Target, an SgcJ/EcaC family oxidoreductase: MDLDSSIESIVSTIENGWNEKKGEKYAEAFTEDAEFISITGKYLSGKNEITEWHNDIFEGVYSNTMLKVTVERTRQITDEIASVDSHFEFLQKGGTYFAPGWVLSHAVLKNTNEGWKILQLNNTVPYEPSR

Starting nanobody binder, numbered sequentially along its chain: QVQLVESGGGLVQAGGSLRLSCAASESLSSLFWMGWFRQAPGPEREFVATIIIANGRTYYRNSVKGRFTISRDNAKNTVYLQMNNMKPEDTAVYYCAALKVDRSSKSDLALYWGQGTQVTVSS

The two are predicted to dock like this:
Amino acid sequence: MDLDSSIESIVSTIENGWNEKKGEKYAEAFTEDAEFISITGKYLSGKNEITEWHNDIFEGVYSNTMLKVTVERTRQITDEIASVDSHFEFLQKGGTYFAPGWVLSHAVLKNTNEGWKILQLNNTVPYEPSR
Amino acid sequence: QVQLVESGGGLVQAGGSLRLSCAASESLSSLFWMGWFRQAPGPEREFVATIIIANGRTYYRNSVKGRFTISRDNAKNTVYLQMNNMKPEDTAVYYCAALKVDRSSKSDLALYWGQGTQVTVSS
């Protein structure tokens, strides 16, 4: 699967996992040894920790939200490594923004036998004064 | 662990204004965000407004933009919701919420709620 098709599949996987509130489905977009840094600076190592972190927020603070991912930039670095920058928007049902309303997500992808998967994902809440 | 106490609810005529307050039991600097949600008769508690404590960035439900303003007073550990040009559809129980980084949870995130304050907008 080429990079662009894999990115579309990754986006669909994480949106569906989020919208179904299933951390296991969300984490299917990741490699087994993936690393994740949350907006609060928590380090998650491996698919299991990524799953458990997302299940916790789905039972709590994000339980009534939908995820919309918009890809901003894609860069293929090698045949095996790429990066993707995306906006993750968190919406309450009916399209209303939730706080933080969105994060900037930087993902490093690895080309695997199953297609490209997320090897590392870092989320940042951008600072923008008044705008 | 974090206690939140709302005040300022009541009855207001359409087009009128109310100001809600929410006092936190600890410094606002220990919190990631504070905000307001509301629950009308019906199935769900809906987002109204939030403020990110570290940078002051605010977020609003689209239907309240331009009418409601969230603000804070760090010295009083208090967040406010100024509600102007109120409409009957704003009638709800308004809940203060705070998100704290809490290492005891798997996500390091703990959400706290106040008890709620009734706001009623008459036509």

Every structure and binding outcome here comes from a prediction, and none is measured.

## Step 1: Position 59

Problem: In the binder's CDR2, Y59 lies against target A99, P100 and G101. What does Y to L at position 59 do?

Solution: The variant ranks far better than the start and becomes the baseline. L59 keeps target G101 and trades the other partners for Y97, while binder I52 reaches target V125. A smaller hydrophobic side chain probably lets this face settle more comfortably against the target loop.

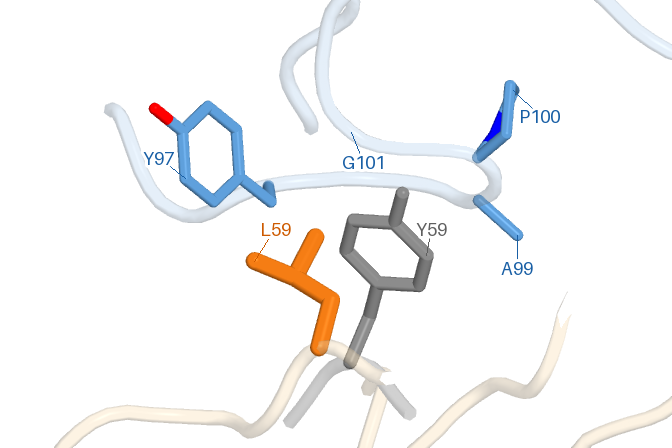
Y to L at position 59, with the old side chain gray, the new one orange, and target Y97, A99, P100 and G101 blue. Throughout, dashed lines are the polar contacts of just the one model drawn; the text follows the consensus of the predictions, so the two can differ.

## Step 2: Positions 55, 57, 59 and 110

Problem: Binder N55 touches target Y127, R57 hydrogen-bonds to the target backbone at P100 and W102, L59 meets target Y97 and G101, and A110 has no lasting partner. How do N to G at position 55, R to Y at 57, L to Y at 59 and A to S at 110 fare together?

Solution: They come out far behind in the prediction. G55 loses its contact and S110 makes none, while Y57 rests on target Y127 and Y59 moves to target V125 and P126. Losing the arginine's bonds and restoring the bulky tyrosine are plausible costs, though neither is isolated here.

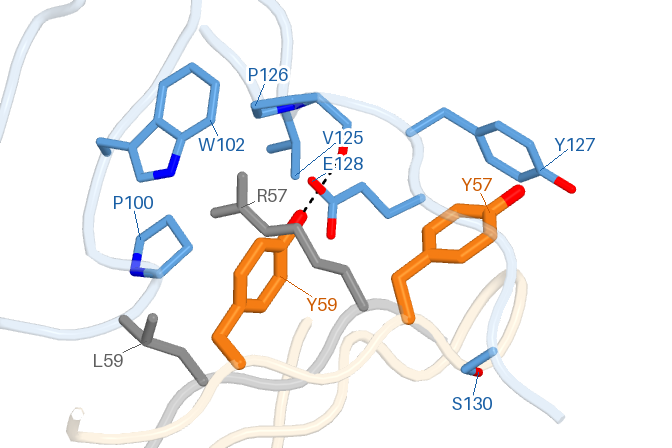
R to Y at position 57 and L to Y at 59, near target P100, W102 and V125 to E128.

## Step 3: Position 55

Problem: Binder N55 leans on target Y127. Does N to M at position 55 change the ranking?

Solution: It stays about level, so the baseline keeps N55. Methionine touches both target V125 and Y127, but the added hydrophobic contact brings no evident gain.

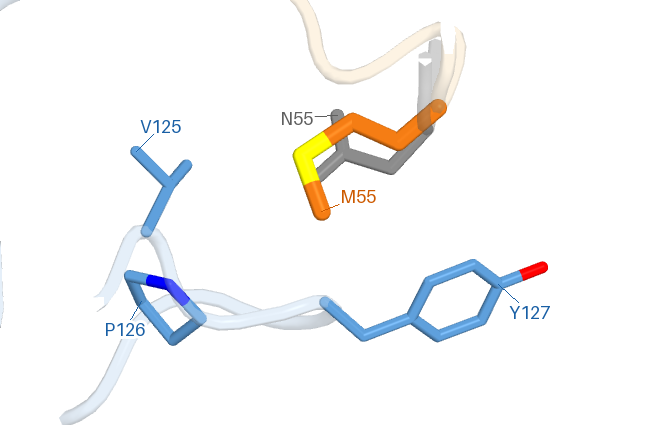
N to M at position 55, beside target V125, P126 and Y127.

## Step 4: Position 59

Problem: Binder L59 sits against target Y97 and G101. What follows from L to Q at position 59?

Solution: Predicted binding is far weaker, and leucine stays. Glutamine only grazes the target loop, and binder F47 loses target A99. The two side chains are roughly similar in size, so polarity is the likely trouble.

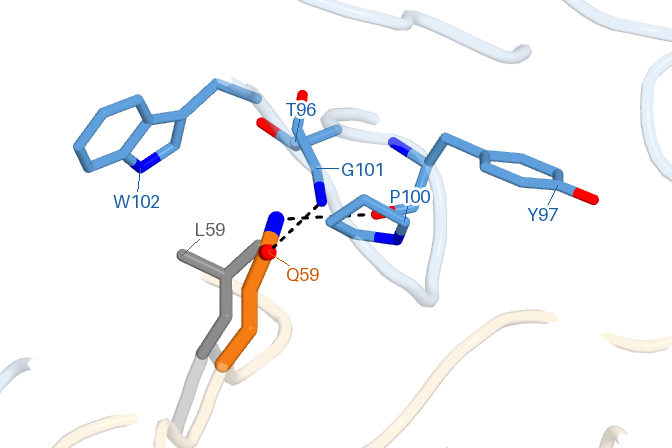
L to Q at position 59, with target T96, Y97, P100, G101 and W102.

## Step 5: Position 109

Problem: In the binder's CDR3, L109 contacts target T40 and V61. How does L to E at position 109 compare?

Solution: This mutation comes out ahead in the prediction and joins the baseline. E109 gives up target V61 but stays against T40 and now hydrogen-bonds to it. A carboxylate can accept a bond from threonine, which leucine cannot, and that probably explains the gain.

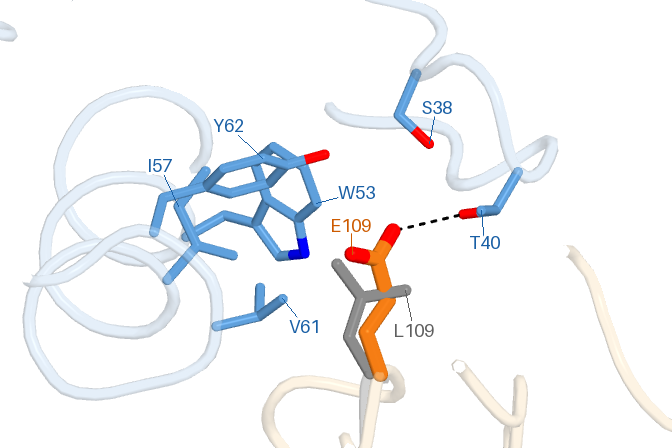
L to E at position 109, among target residues including T40, W53 and V61.

## Step 6: Positions 59 and 107

Problem: Binder L59 now touches target Y97, G101 and W102. In CDR3, S107 touches target D56 and bonds through its backbone to target W53. What happens with L to V at position 59 and S to N at 107?

Solution: The pair ranks better, and both are carried forward. V59 holds target Y97 and G101, whereas N107 has no stable contact. Elsewhere, binder W33 gains target P100, binder F47 gains target F98, and binder R103 bonds to target T40. The benefit may lie in these adjustments, but neither mutation can be credited alone.

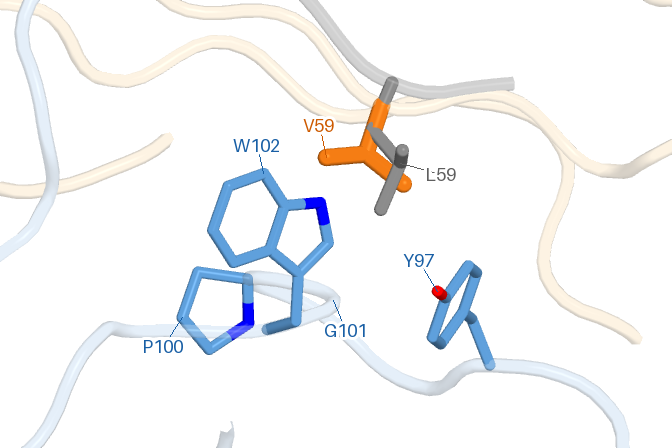
L to V at position 59, with target Y97, P100, G101 and W102.

## Step 7: Positions 54, 57, 59 and 109

Problem: Binder A54 has no regular target contact, R57 bonds to target P100 and W102, V59 meets target Y97 and G101, and E109 bonds to target T40. What comes of A to G at position 54, R to Y at 57, V to Y at 59 and E to L at 109?

Solution: The combination ranks far worse and is dropped. The binder shifts its pose, and although both tyrosines find contacts, the bonds made by R57 and E109 disappear. So do the framework's backbone bonds to target Q92. The damage seems spread across the interface.

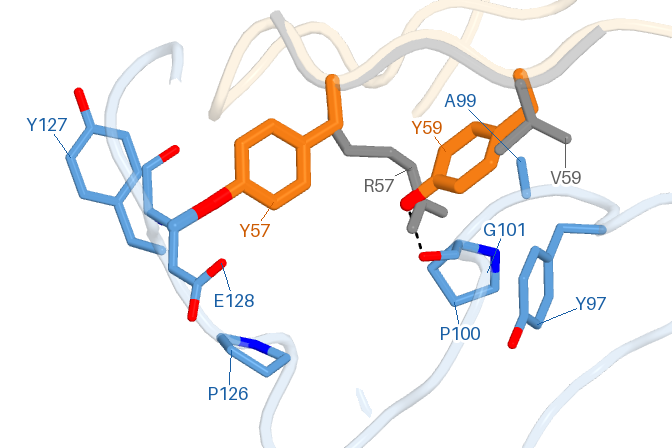
V to Y at position 59 and R to Y at 57, with the old binder laid onto the new pose near target A99 to G101, Y127 and E128.

## Step 8: Position 53

Problem: Binder I53 lies in CDR2 without a lasting target contact. What is the effect of I to M at position 53?

Solution: Predicted binding is essentially unchanged, and the baseline stands. Methionine finds no partner either, which may be why the swap matters so little.

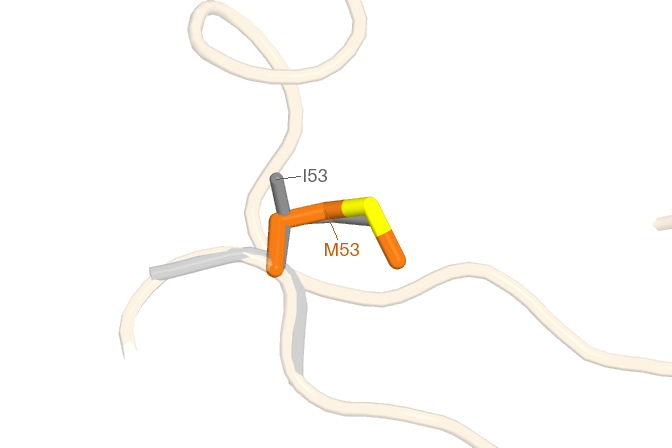
I to M at position 53, with no target residue near enough to draw.

## Step 9: Position 54

Problem: Neighboring binder A54 also lacks a target partner. Where does A to G at position 54 rank on its own?

Solution: It roughly ties with the baseline and is not kept. G54 stays off the target, and although binder F32 picks up target V125, the methyl group appears to make little difference.

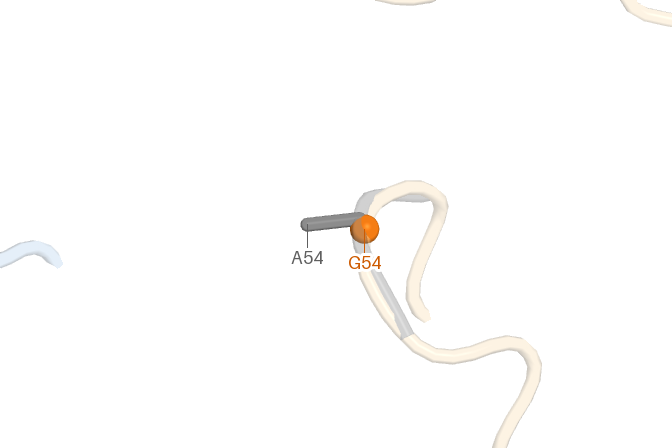
A to G at position 54, with no target residue in drawing range.

## Step 10: Position 55

Problem: In the current baseline, binder N55 hydrogen-bonds to the target backbone at V125 and P126 and touches Y127. What does N to D at position 55 do?

Solution: It falls far behind in the prediction, so N55 stays. Aspartate loses both bonds and merely brushes target Y127, and binder R57 loses its bond to target P100. Aspartate cannot donate to backbone carbonyls, but neither can the tolerated methionine, so the negative charge is the likelier cause.

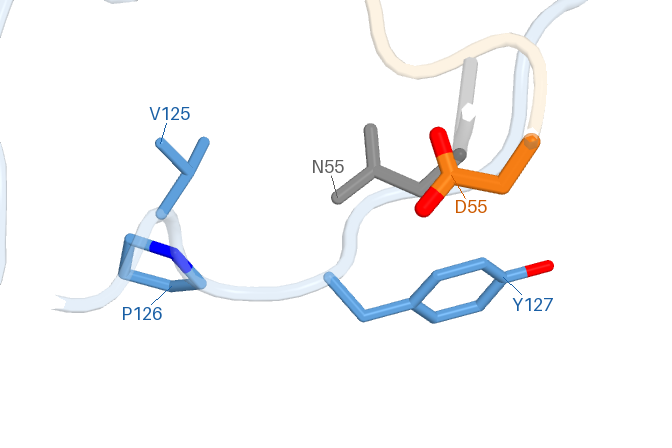
N to D at position 55, beside target V125, P126 and Y127.

## Step 11: Positions 28, 52, 53 and 54

Problem: Binder I52 touches target V125, while L28 in CDR1, I53 and A54 have no persistent target contacts. How do L to I at position 28, I to V at 52, I to M at 53 and A to G at 54 perform together?

Solution: Predicted binding is stronger, and all four enter the baseline. V52 still meets target V125, and the others remain unpartnered. In CDR3, binder K106 gains a salt bridge to target D56. The mutations at 53 and 54 are neutral singly, which suggests a role for 28, 52 or the combination, but the local contacts do not explain the gain.

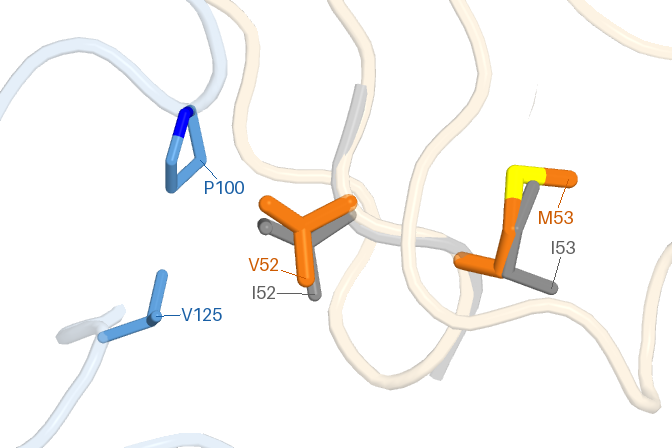
I to V at position 52 and I to M at 53, with target P100 and V125.

## Step 12: Positions 55 and 108

Problem: Binder N55 bonds to the backbone of target V125. In CDR3, D108 forms a salt bridge with target K42 and a hydrogen bond with target W53. What results from N to Y at position 55 and D to R at 108?

Solution: The variant ranks far worse, and neither mutation is kept. Y55 touches target Y127 without the backbone bond, and R108 holds on to nothing. A positive charge near target K42 is probably unfavorable, though the tyrosine may share the blame.

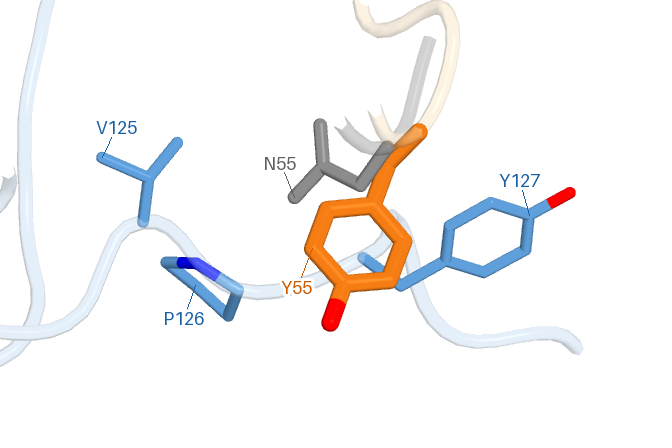
N to Y at position 55, beside target V125, P126 and Y127.

## Step 13: Positions 57 and 99

Problem: Binder R57 bonds to the target backbone at P100 and W102 and lies along V125 and E128. In CDR3, binder L99 touches target V61. How do R to Q at position 57 and L to I at 99 fare?

Solution: Predicted binding is much weaker, leaving the baseline as it is. I99 keeps target V61, but Q57 replaces the arginine's contacts with a bond to the backbone of target P126. Glutamine is probably too short to bridge the two target segments, although the pairing leaves that unproven.

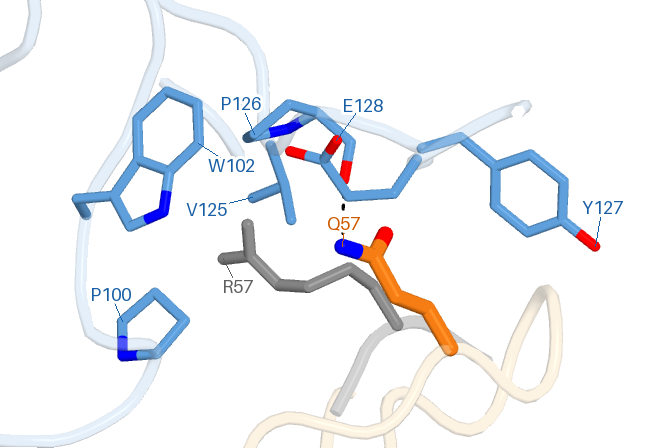
R to Q at position 57, with target P100, W102 and V125 to E128.

## Step 14: Position 101

Problem: In the binder's CDR3, V101 rests on target T40. What happens with V to P at position 101?

Solution: Proline comes out far behind in the prediction and is discarded. It still touches target T40, yet binder W33 loses target P100, and binder R45 and F47 lose their bonds to target Q92. Its constrained backbone may reshape CDR3 and disturb how the whole binder sits.

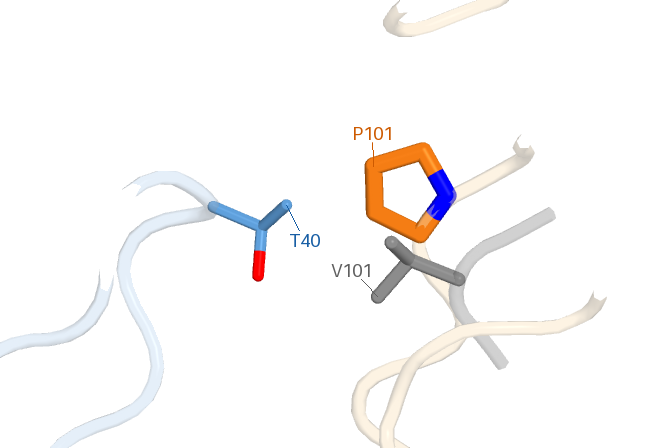
V to P at position 101, next to target T40.

## Step 15: Position 101

Problem: Starting again from binder V101 against target T40, how does V to N at position 101 rank?

Solution: It ranks worse, so valine remains. N101 bonds to the backbone of target T40, but binder R103 loses a bond to that threonine and its contact with target K42. The new bond apparently fails to repay the lost nonpolar contact and the disturbed neighbor.

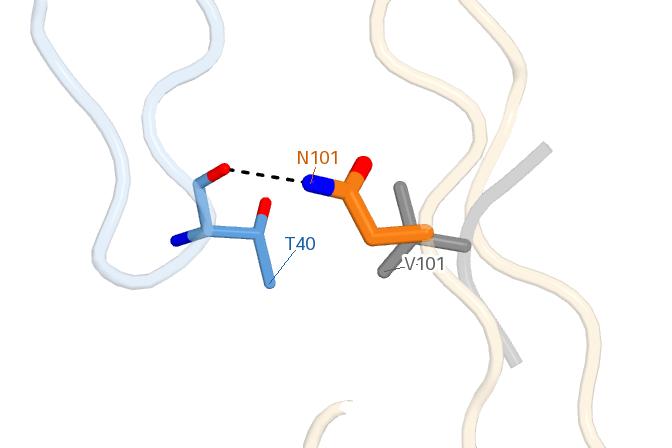
V to N at position 101, next to target T40.

## Step 16: Positions 32, 33, 50 and 103

Problem: Binder F32 in CDR1 covers target I39 and T40, binder W33 and T50 meet target A99 and P100, and binder R103 engages target T40 and K42. What follows from F to L at position 32, W to E at 33, T to I at 50 and R to Y at 103?

Solution: The set ranks far worse and is not adopted. The prediction cannot place the binder reliably, so there are no new contacts to read. Replacing tryptophan with a charge beside a nonpolar patch is one plausible cause.

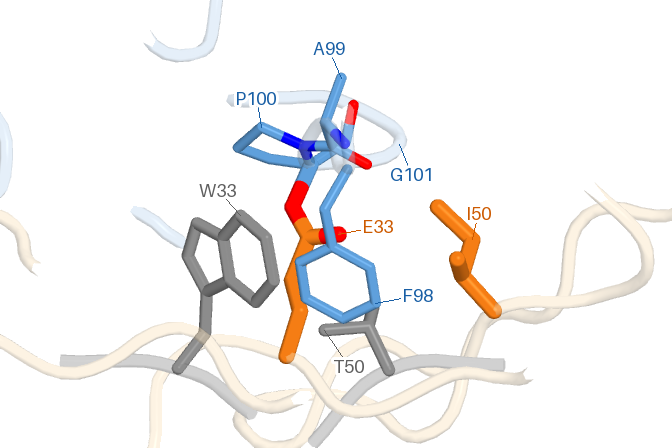
W to E at position 33 and T to I at 50, with target F98 to G101.

## Step 17: Position 50

Problem: In the binder's CDR2, T50 fits against target A99 and P100. What does T to I at position 50 do alone?

Solution: Predicted binding is weaker, and threonine is retained. I50 touches the same residues, but binder W33 loses target P100. The larger side chain may crowd the tryptophan out of place.

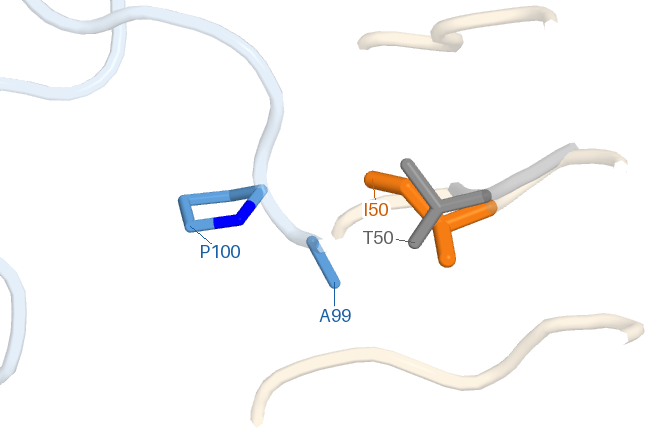
T to I at position 50, against target A99 and P100.

## Step 18: Position 50

Problem: With binder T50 still against target A99 and P100, how does T to K at position 50 compare?

Solution: Lysine lands far behind in the prediction, and the baseline holds. No dependable binding arrangement emerges. A long, charged side chain probably has neither room nor a partner at this nonpolar spot.

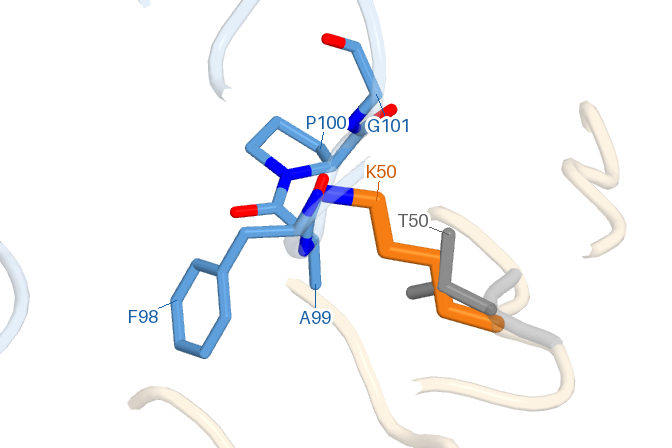
T to K at position 50, with the variant laid onto the earlier pose near target F98 to G101.

## What the predictions favor

The best design overall comes from step 11 and ranks far better than the start: QVQLVESGGGLVQAGGSLRLSCAASESISSLFWMGWFRQAPGPEREFVATIVMGNGRTVYRNSVKGRFTISRDNAKNTVYLQMNNMKPEDTAVYYCAALKVDRSSKNDEALYWGQGTQVTVSS

It carries I28, V52, M53, G54, V59, N107 and E109, and its interface is predicted with confidence.

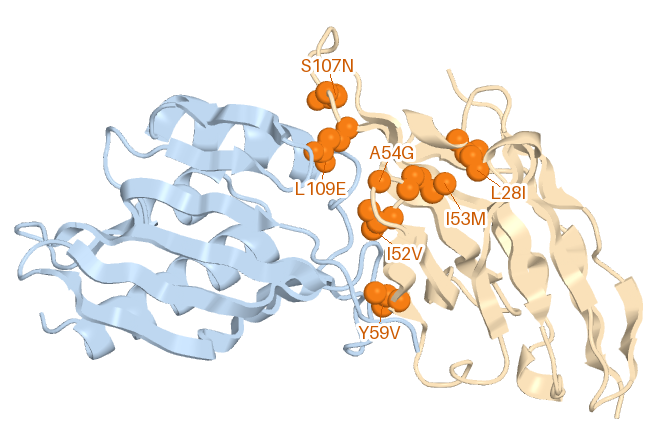
The final complex, with the target pale blue, the binder pale orange and side chains that differ from the start as orange spheres.

Against the target loop from Y97 to G101, the predictions favor a closely fitted, largely nonpolar face. Binder W33, F37 and F47 supply aromatic rings, position 50 suits a small threonine, and position 59 suits leucine or valine. Backbone bonds from binder R45 and F47 to target Q92 flank this patch.

Around target V125 to E128, they favor binder R57, whose long side chain also reaches the target backbone at P100 and W102. Binder position 55 suits asparagine and tolerates methionine.

Around target T40 and K42, they favor a mix of chemistries. Binder F32 and V101 provide nonpolar contact, while binder R103 and E109 hydrogen-bond to the threonine. Salt bridges join binder D108 to target K42 and binder K106 to target D56, and binder L99 and L111 cover target V61.

Single mutations in the binder argue against isoleucine or lysine at 50, aspartate at 55, tyrosine or glutamine at 59, and proline or asparagine at 101. Replacing binder W33, R57 or D108 also looks costly in the predictions, though that evidence comes only from combined mutations.